# Mutations in a minibinder against Ribonuclease PH

The target was Ribonuclease PH from Thermaceae.

Target sequence: MLWAAVNPPPDTKSSRKDGRDALQMRPLKLELGYSAYAEGSALVELGLTRVLVTVSLTDGVPRHVSAKEGWLMAEYNLLPRSTKERKERERQKLSGRTAEIQRFMGRAFRAALDLSLLPNKTVIIDADVLQADGGTRVASLLGGYAALYAALDRLVMMGKIDEWPLSEFAAISLGWFGEERILLDLTHQEDESAWADLTVVATKEGDVIEVHGGGEGRPVPQAIYRRMLETGLSQVPELIKNVHAQLRKPLS

Starting binder sequence: MENLTPEEKEHRPRRRKIIMKRMEGWTVSQRIKFLEKKVQEAEDAGNLKSADLLREIWEEAMEERARQ

Modelled complex:
Amino acid sequence: MLWAAVNPPPDTKSSRKDGRDALQMRPLKLELGYSAYAEGSALVELGLTRVLVTVSLTDGVPRHVSAKEGWLMAEYNLLPRSTKERKERERQKLSGRTAEIQRFMGRAFRAALDLSLLPNKTVIIDADVLQADGGTRVASLLGGYAALYAALDRLVMMGKIDEWPLSEFAAISLGWFGEERILLDLTHQEDESAWADLTVVATKEGDVIEVHGGGEGRPVPQAIYRRMLETGLSQVPELIKNVHAQLRKPLS
Amino acid sequence: MENLTPEEKEHRPRRRKIIMKRMEGWTVSQRIKFLEKKVQEAEDAGNLKSADLLREIWEEAMEERARQ
């Protein structure tokens, strides 16, 4: 086994507290149809992180928008008890972090969804975080993909669309902990000690939709940034396969 | 004897392809169970043209199973 001789095992003191290998994702579970009212819905579990995502489809677009295309909005919120200390519900003015995550989600879904195939329809994606243990961006995107897939599948089965408008994509996060230590899919505790973090959103073909992140109050060496990006991109196809295996599960 | 509009004649094969891909890799029995549920949902919603397509695919799967 020449690889092991060239790449010795990591220091045990730098081992992850939950026992994962460096490039191991937490368990991902997607439960579709969690909402009776939404056109698509998914409860996402990524380790201890839990997010409920719904997709609402309505006829019409805002008056300033051409009805020849669709319209998409994304919303994100932490429920008050999604954190160990209760967080007050955001009602009128969103925090900077909430607003930033909403825009990130919106950009990602608009890049993956061909709205010209959904004329005069509004797509609203709502992610509500039930438990936050790191990776809520990733969980929200994976859950939103799942919920959107279910909603679009429903449109196909009802004869309302005849071309599939959603590119296959997934999101993955990574952290850098100094030297060459890069870990995939950080928990909240790991994220607190990371020197840099990166979230990568990419298609099945490896095309980049979005990259978000950077150093924690410092620049990231160029070689480390490239390695984080390449590592994240390399994991996307297998994650997409996992997601689709759950979405296309036959009835029992 | 289905009288399809020109648009339906063009779009129906595209939808059929999506539906077949959705069930890709399933056994014939799994496809039948799924299609029965989708036919019922389409009928309950009053989507008769969609129900007709789904039923057509279901009938093909039933014939396939009978040959096994």

All structures and changes in binding described here were computed predictions, not measurements.

## 1. Lysine 33 to glutamate

Lys33, in the binder's second helix, lay against the target's Leu251 and hydrogen-bonded to its Ser252 backbone. The glutamate mutant came out level in the prediction, so the starting design remained the incumbent, the best design so far. Glu33 still touched Leu251 and bonded to Ser252, which may explain why reversing the charge mattered little.

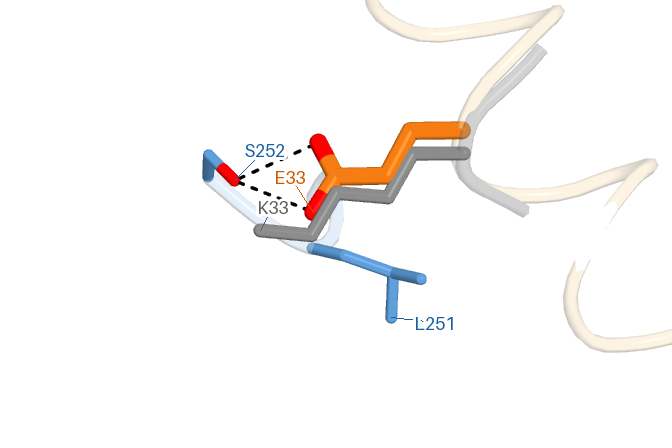
Lysine 33 to glutamate, with the old side chain gray, the new one orange and the target's Leu251 and Ser252 blue. In every panel, a dashed line is a polar contact in that particular model; the discussion ignores those that don't recur across predictions.

## 2. Arginine 15 to proline

In the binder's first helix, Arg15 rested on the target's Gly159, Ile161 and Asp162. With proline, the design came out far behind in the prediction. Pro15 touched only Asp162, and the binder's His11 and Ile18 lost contact with that residue. Proline cannot donate a backbone hydrogen bond and probably distorted the helix.

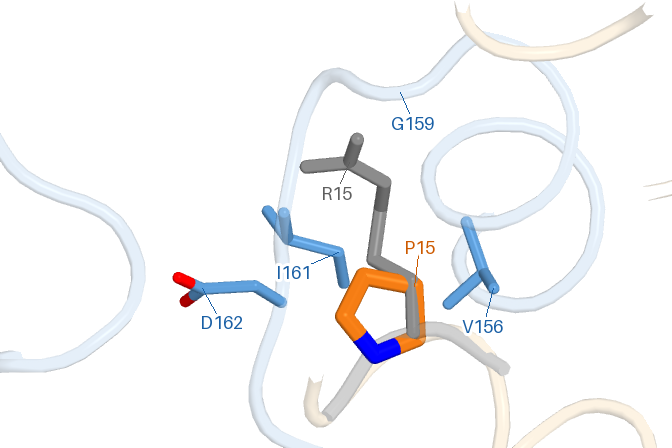
Arginine 15 to proline, beside the target's Val156, Gly159, Ile161 and Asp162.

## 3. Arginine 15 to glutamine and phenylalanine 34 to glutamate

This mutant replaced both Arg15, beside the target's Gly159 to Asp162 loop, and Phe34, which met the target's Met157 from the second helix. The prediction put it far behind the incumbent. Gln15 hydrogen-bonded to the target's Val156 backbone, while Glu34 lost Met157 and only grazed the target's Leu251. A carboxylate is a poor partner for methionine, but this pair alone could not show which mutation was responsible.

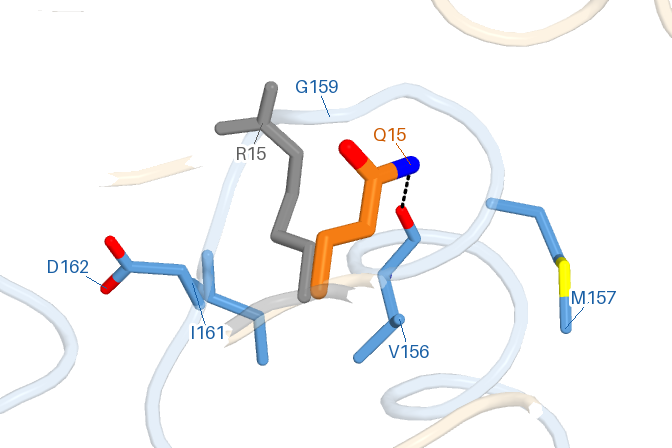
Arginine 15 to glutamine, with the target's Val156, Met157, Gly159, Ile161 and Asp162.

## 4. Arginine 15 to threonine

Arg15, lying along the same target loop, was exchanged for a short, branched side chain. Predicted binding was about unchanged. Thr15 only brushed the target's Val156, Ile161 and Asp162, but the binder's Ser50 gained hydrogen bonds to the target backbone at Met158 and Gly159, perhaps compensating.

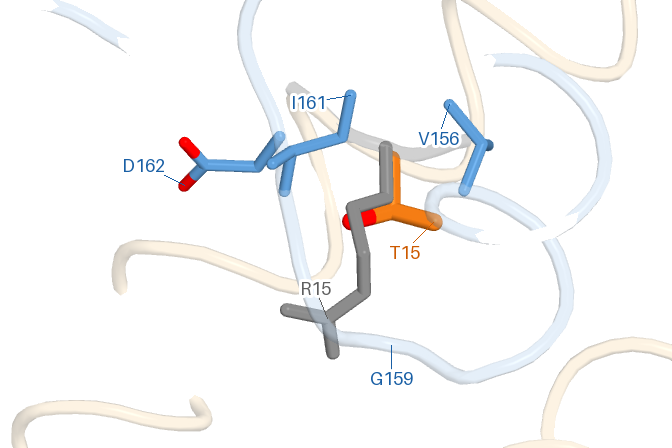
Arginine 15 to threonine, near the target's Val156, Gly159, Ile161 and Asp162.

## 5. Lysine 37 to threonine

Lys37 of the binder's second helix leaned on the target's Leu251. The threonine mutant came out even with the incumbent in the prediction. Thr37 scarcely reached Leu251, a loss possibly offset by new hydrogen bonds between the target's Arg248 and the binder backbone at Lys21, Arg22 and Glu24.

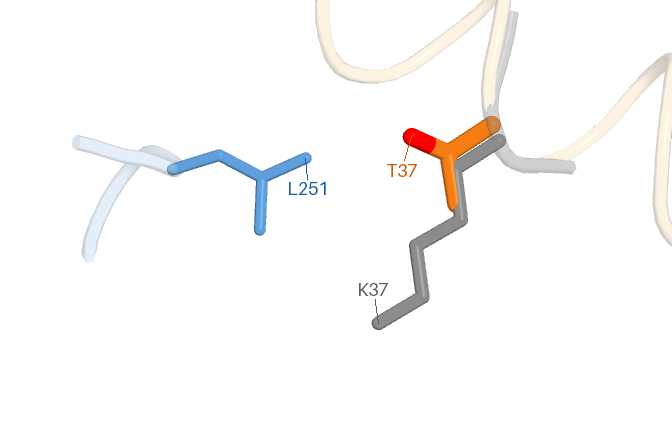
Lysine 37 to threonine, next to the target's Leu251.

## 6. Isoleucine 57 to leucine

Ile57, in the binder's third helix, had no lasting contact with the target. Leucine left the design neither ahead nor behind in the prediction. It made no lasting contact either, and a conservative exchange outside the interface presumably disturbed little.

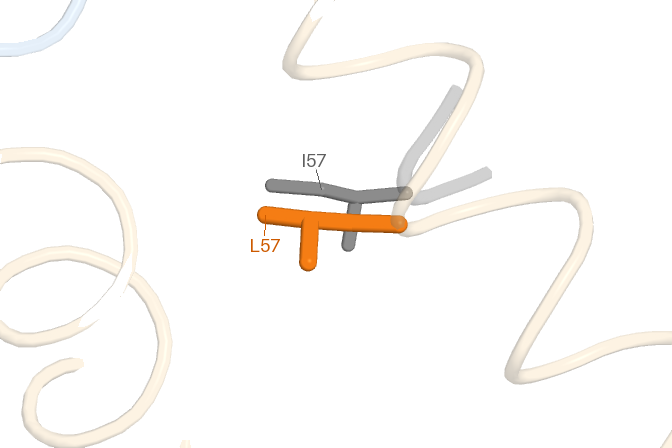
Isoleucine 57 to leucine, with no target residue near enough to show.

## 7. Arginine 15 to glutamine

Arg15, the neighbor of the target's Gly159, Ile161 and Asp162, became glutamine again, this time with Phe34 intact. The mutant and the incumbent came out about equal in the prediction. Gln15 bonded to the target's Val156 backbone, and Ser50 gained the same bonds as in mutant 4. The large setback in mutant 3 therefore pointed to phenylalanine 34 to glutamate, at least alongside Gln15, probably through lost hydrophobic contact with the target's Met157.

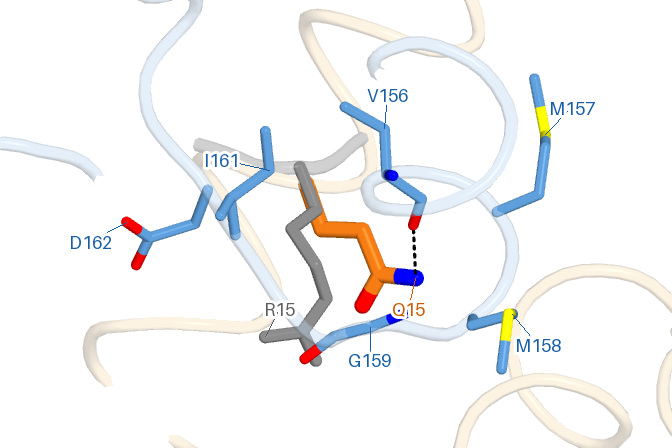
Arginine 15 to glutamine, among the target's Val156, Met157, Met158, Gly159, Ile161 and Asp162.

## 8. Isoleucine 18 to leucine

From the binder's first helix, Ile18 nestled against the target's Val156, Asp162, Glu163 and Trp164. The leucine mutant came out ahead in the prediction and became the incumbent. Leu18 kept those partners except Trp164, while the binder's Arg22 shifted its packing from the target's Arg248 to Met157. The contacts did not clearly explain the gain; leucine's shape or its greater preference for helices may have helped.

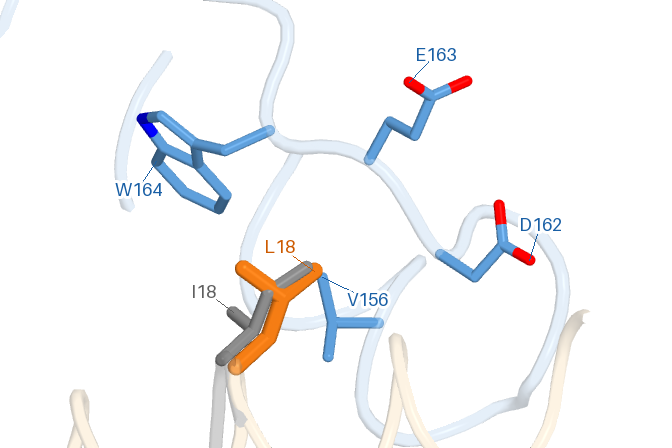
Isoleucine 18 to leucine, with the target's Val156, Asp162, Glu163 and Trp164.

## 9. Asparagine 47 to glutamate

In the new incumbent, the loop residue Asn47 hydrogen-bonded to the target's Met158 backbone. Glutamate moved the design ahead in the prediction and was carried forward with Leu18. Glu47 lay against Met158 and formed a salt bridge with the target's Lys160, while the binder's Ser50 gained a bond to the target's Gly159 backbone. The pairing of opposite charges was the likely benefit.

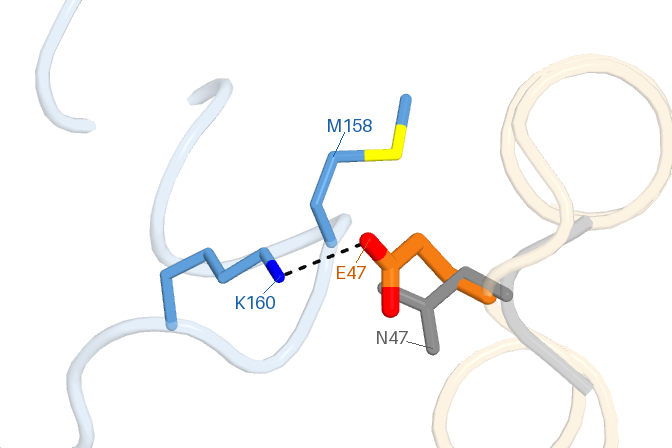
Asparagine 47 to glutamate, beside the target's Met158 and Lys160.

## 10. Glutamate 47 to isoleucine

Glu47, which touched the target's Met158 and paired with its Lys160, was made hydrophobic. This mutant came out behind in the prediction, and glutamate stayed. Ile47 retained the Met158 contact, but the salt bridge and Ser50's bond to Gly159 disappeared, supporting the idea that glutamate contributed more than packing.

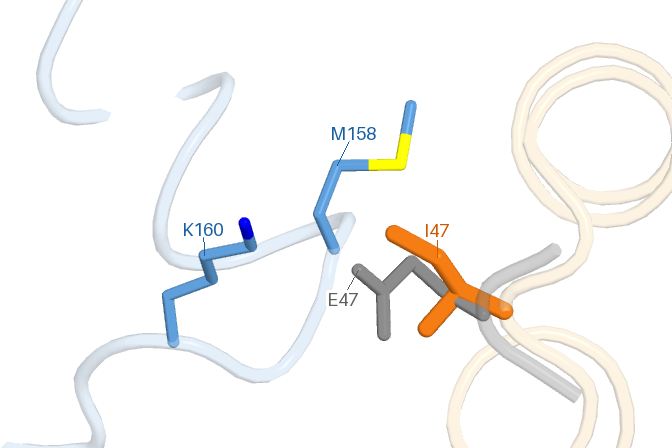
Glutamate 47 to isoleucine, with the target's Met158 and Lys160.

## 11. Arginine 14 to lysine

Arg14, in the binder's first helix, lay against the target's Asp162 and formed a salt bridge with it. The prediction hardly separated the lysine mutant from the incumbent. Lys14 kept the contact without the bridge, suggesting that this particular charge pair added little.

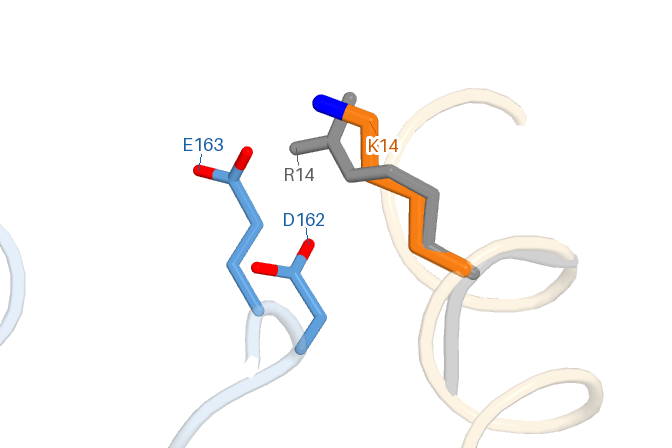
Arginine 14 to lysine, near the target's Asp162 and Glu163.

## 12. Serine 50 to isoleucine

Ser50, in the binder's third helix, touched the target's Met158 and hydrogen-bonded to its backbone at Met157 and Gly159. Isoleucine came out level in the prediction and was not kept. Ile50 rested on Met158 and Gly159, so nonpolar contact may have made up for the lost hydrogen bonds.

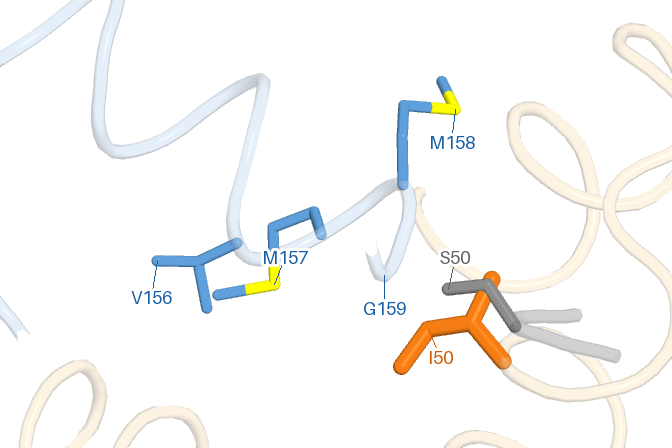
Serine 50 to isoleucine, beside the target's Val156, Met157, Met158 and Gly159.

## 13. Lysine 38 to asparagine

Lys38 reached the target's Met157 from the binder's second helix. Shortening it to asparagine made no appreciable difference in the prediction. Asn38 still met Met157, a contact that apparently did not need a positive charge.

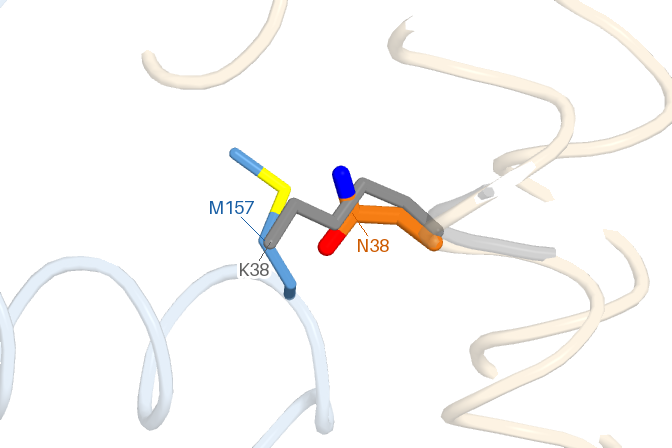
Lysine 38 to asparagine, next to the target's Met157.

## 14. Proline 13 to alanine and arginine 15 to leucine

Both positions lay in the binder's first helix, where Pro13 had no stable target contact and Arg15 touched the target's Gly159, Ile161 and Asp162. The double mutant came out ahead in the prediction, and both mutations joined the incumbent. Ala13 remained off the interface, while Leu15 settled against the target's Val156, Gly159 and Asp162; the binder's Ser50 lost its bond to Gly159. Alanine may have steadied the helix, and leucine may have suited the nonpolar Val156, but neither was tested alone.

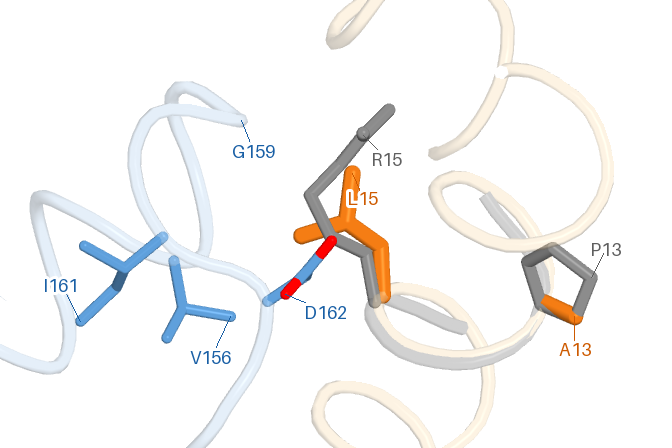
Arginine 15 to leucine and proline 13 to alanine, with the target's Val156, Gly159, Ile161 and Asp162.

## 15. Serine 50 to isoleucine, alongside Ala13 and Leu15

Ser50 now bonded to the target's Met157 backbone and touched its Met158. Once more, isoleucine roughly tied with the incumbent in the prediction, and serine stayed. Ile50 again lay on the target's Met158 and Gly159, consistent with an even trade of hydrogen bonding for packing.

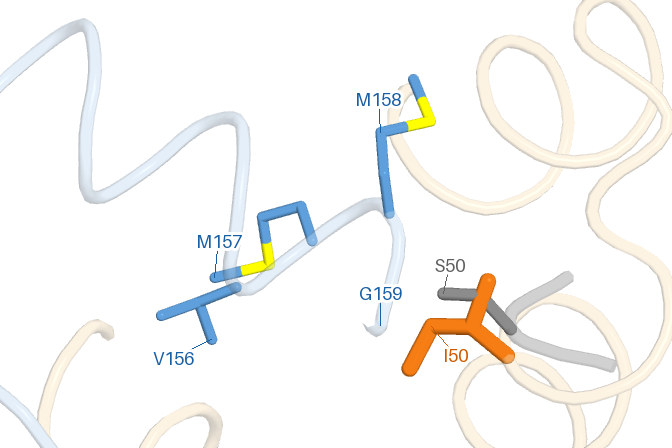
Serine 50 to isoleucine, near the target's Val156, Met157, Met158 and Gly159.

## 16. Lysine 21 to alanine

Lys21, in the binder's first helix, used its backbone to hydrogen-bond with the target's Arg248. With alanine, predicted binding stayed about the same. Ala21 only skimmed Arg248, suggesting that neither the bond nor the long side chain was essential.

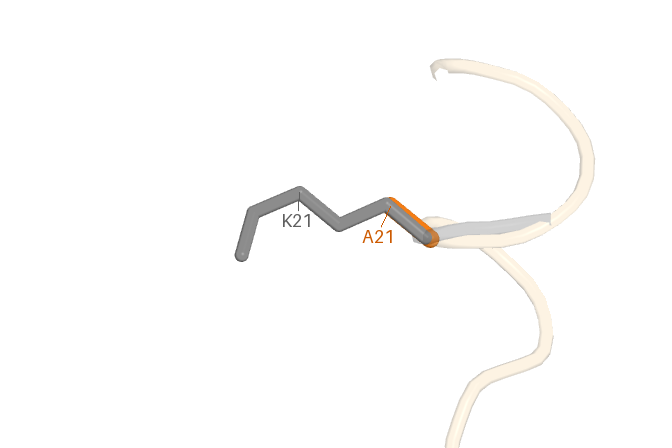
Lysine 21 to alanine, with no target residue close enough to appear.

## 17. Leucine 18 to glycine

The binder's Leu18 sat against the target's Val156, Asp162 and Glu163. Removing its side chain left the mutant far behind the incumbent in the prediction. No reliable bound arrangement emerged, so new contacts could not be described. Glycine probably both emptied a packing site and loosened the first helix.

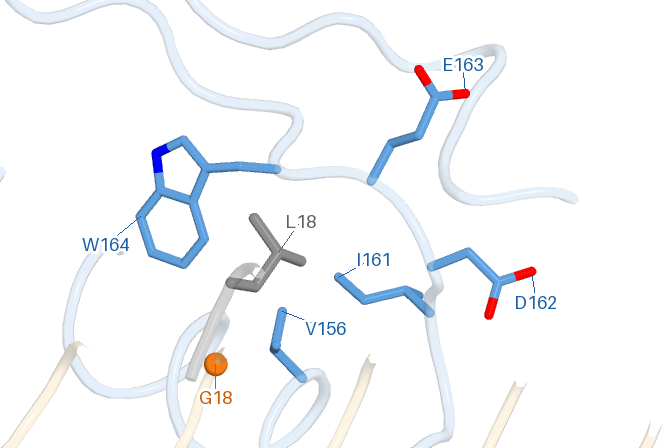
Leucine 18 to glycine, with the target's Val156, Ile161, Asp162, Glu163 and Trp164.

## What the target wants from a binder

The best design was mutant 14, which came out far ahead of the start in the prediction. It carried proline 13 to alanine, arginine 15 to leucine, isoleucine 18 to leucine and asparagine 47 to glutamate.

Final binder sequence: MENLTPEEKEHRARLRKLIMKRMEGWTVSQRIKFLEKKVQEAEDAGELKSADLLREIWEEAMEERARQ

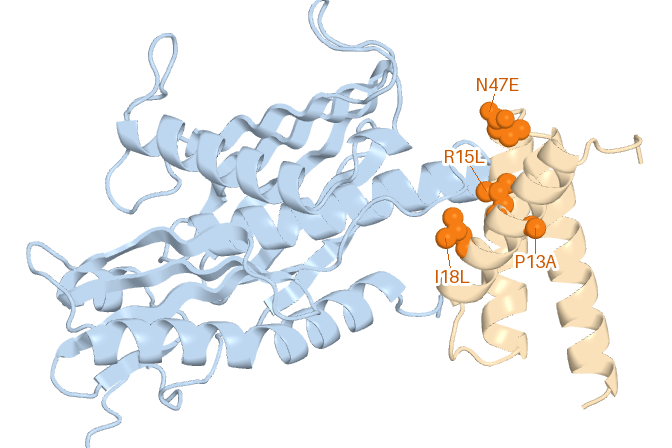
The final complex, with the target pale blue, the binder pale orange and side chains that differ from the start as orange spheres.

The predictions favored hydrophobic side chains facing the target's Val156 and Met157: leucine at binder position 18 and phenylalanine at 34, plus leucine at 15 together with alanine at 13. They also favored glutamate at 47, within reach of the target's Lys160. The binder's His11, Ile19, Arg22 and Trp26 met the target's Asp162, Met157, Asp153 and Pro250, respectively, but were never varied, so their importance remained untested.

Binder positions 14, 21, 33, 37, 38, 50 and 57 tolerated the substitutions tried, and position 15 also accepted threonine or glutamine. The predictions argued against proline at 15 or glycine at 18 in the first helix, against glutamate in place of the ring at 34, and against trading the negative charge at 47 for isoleucine.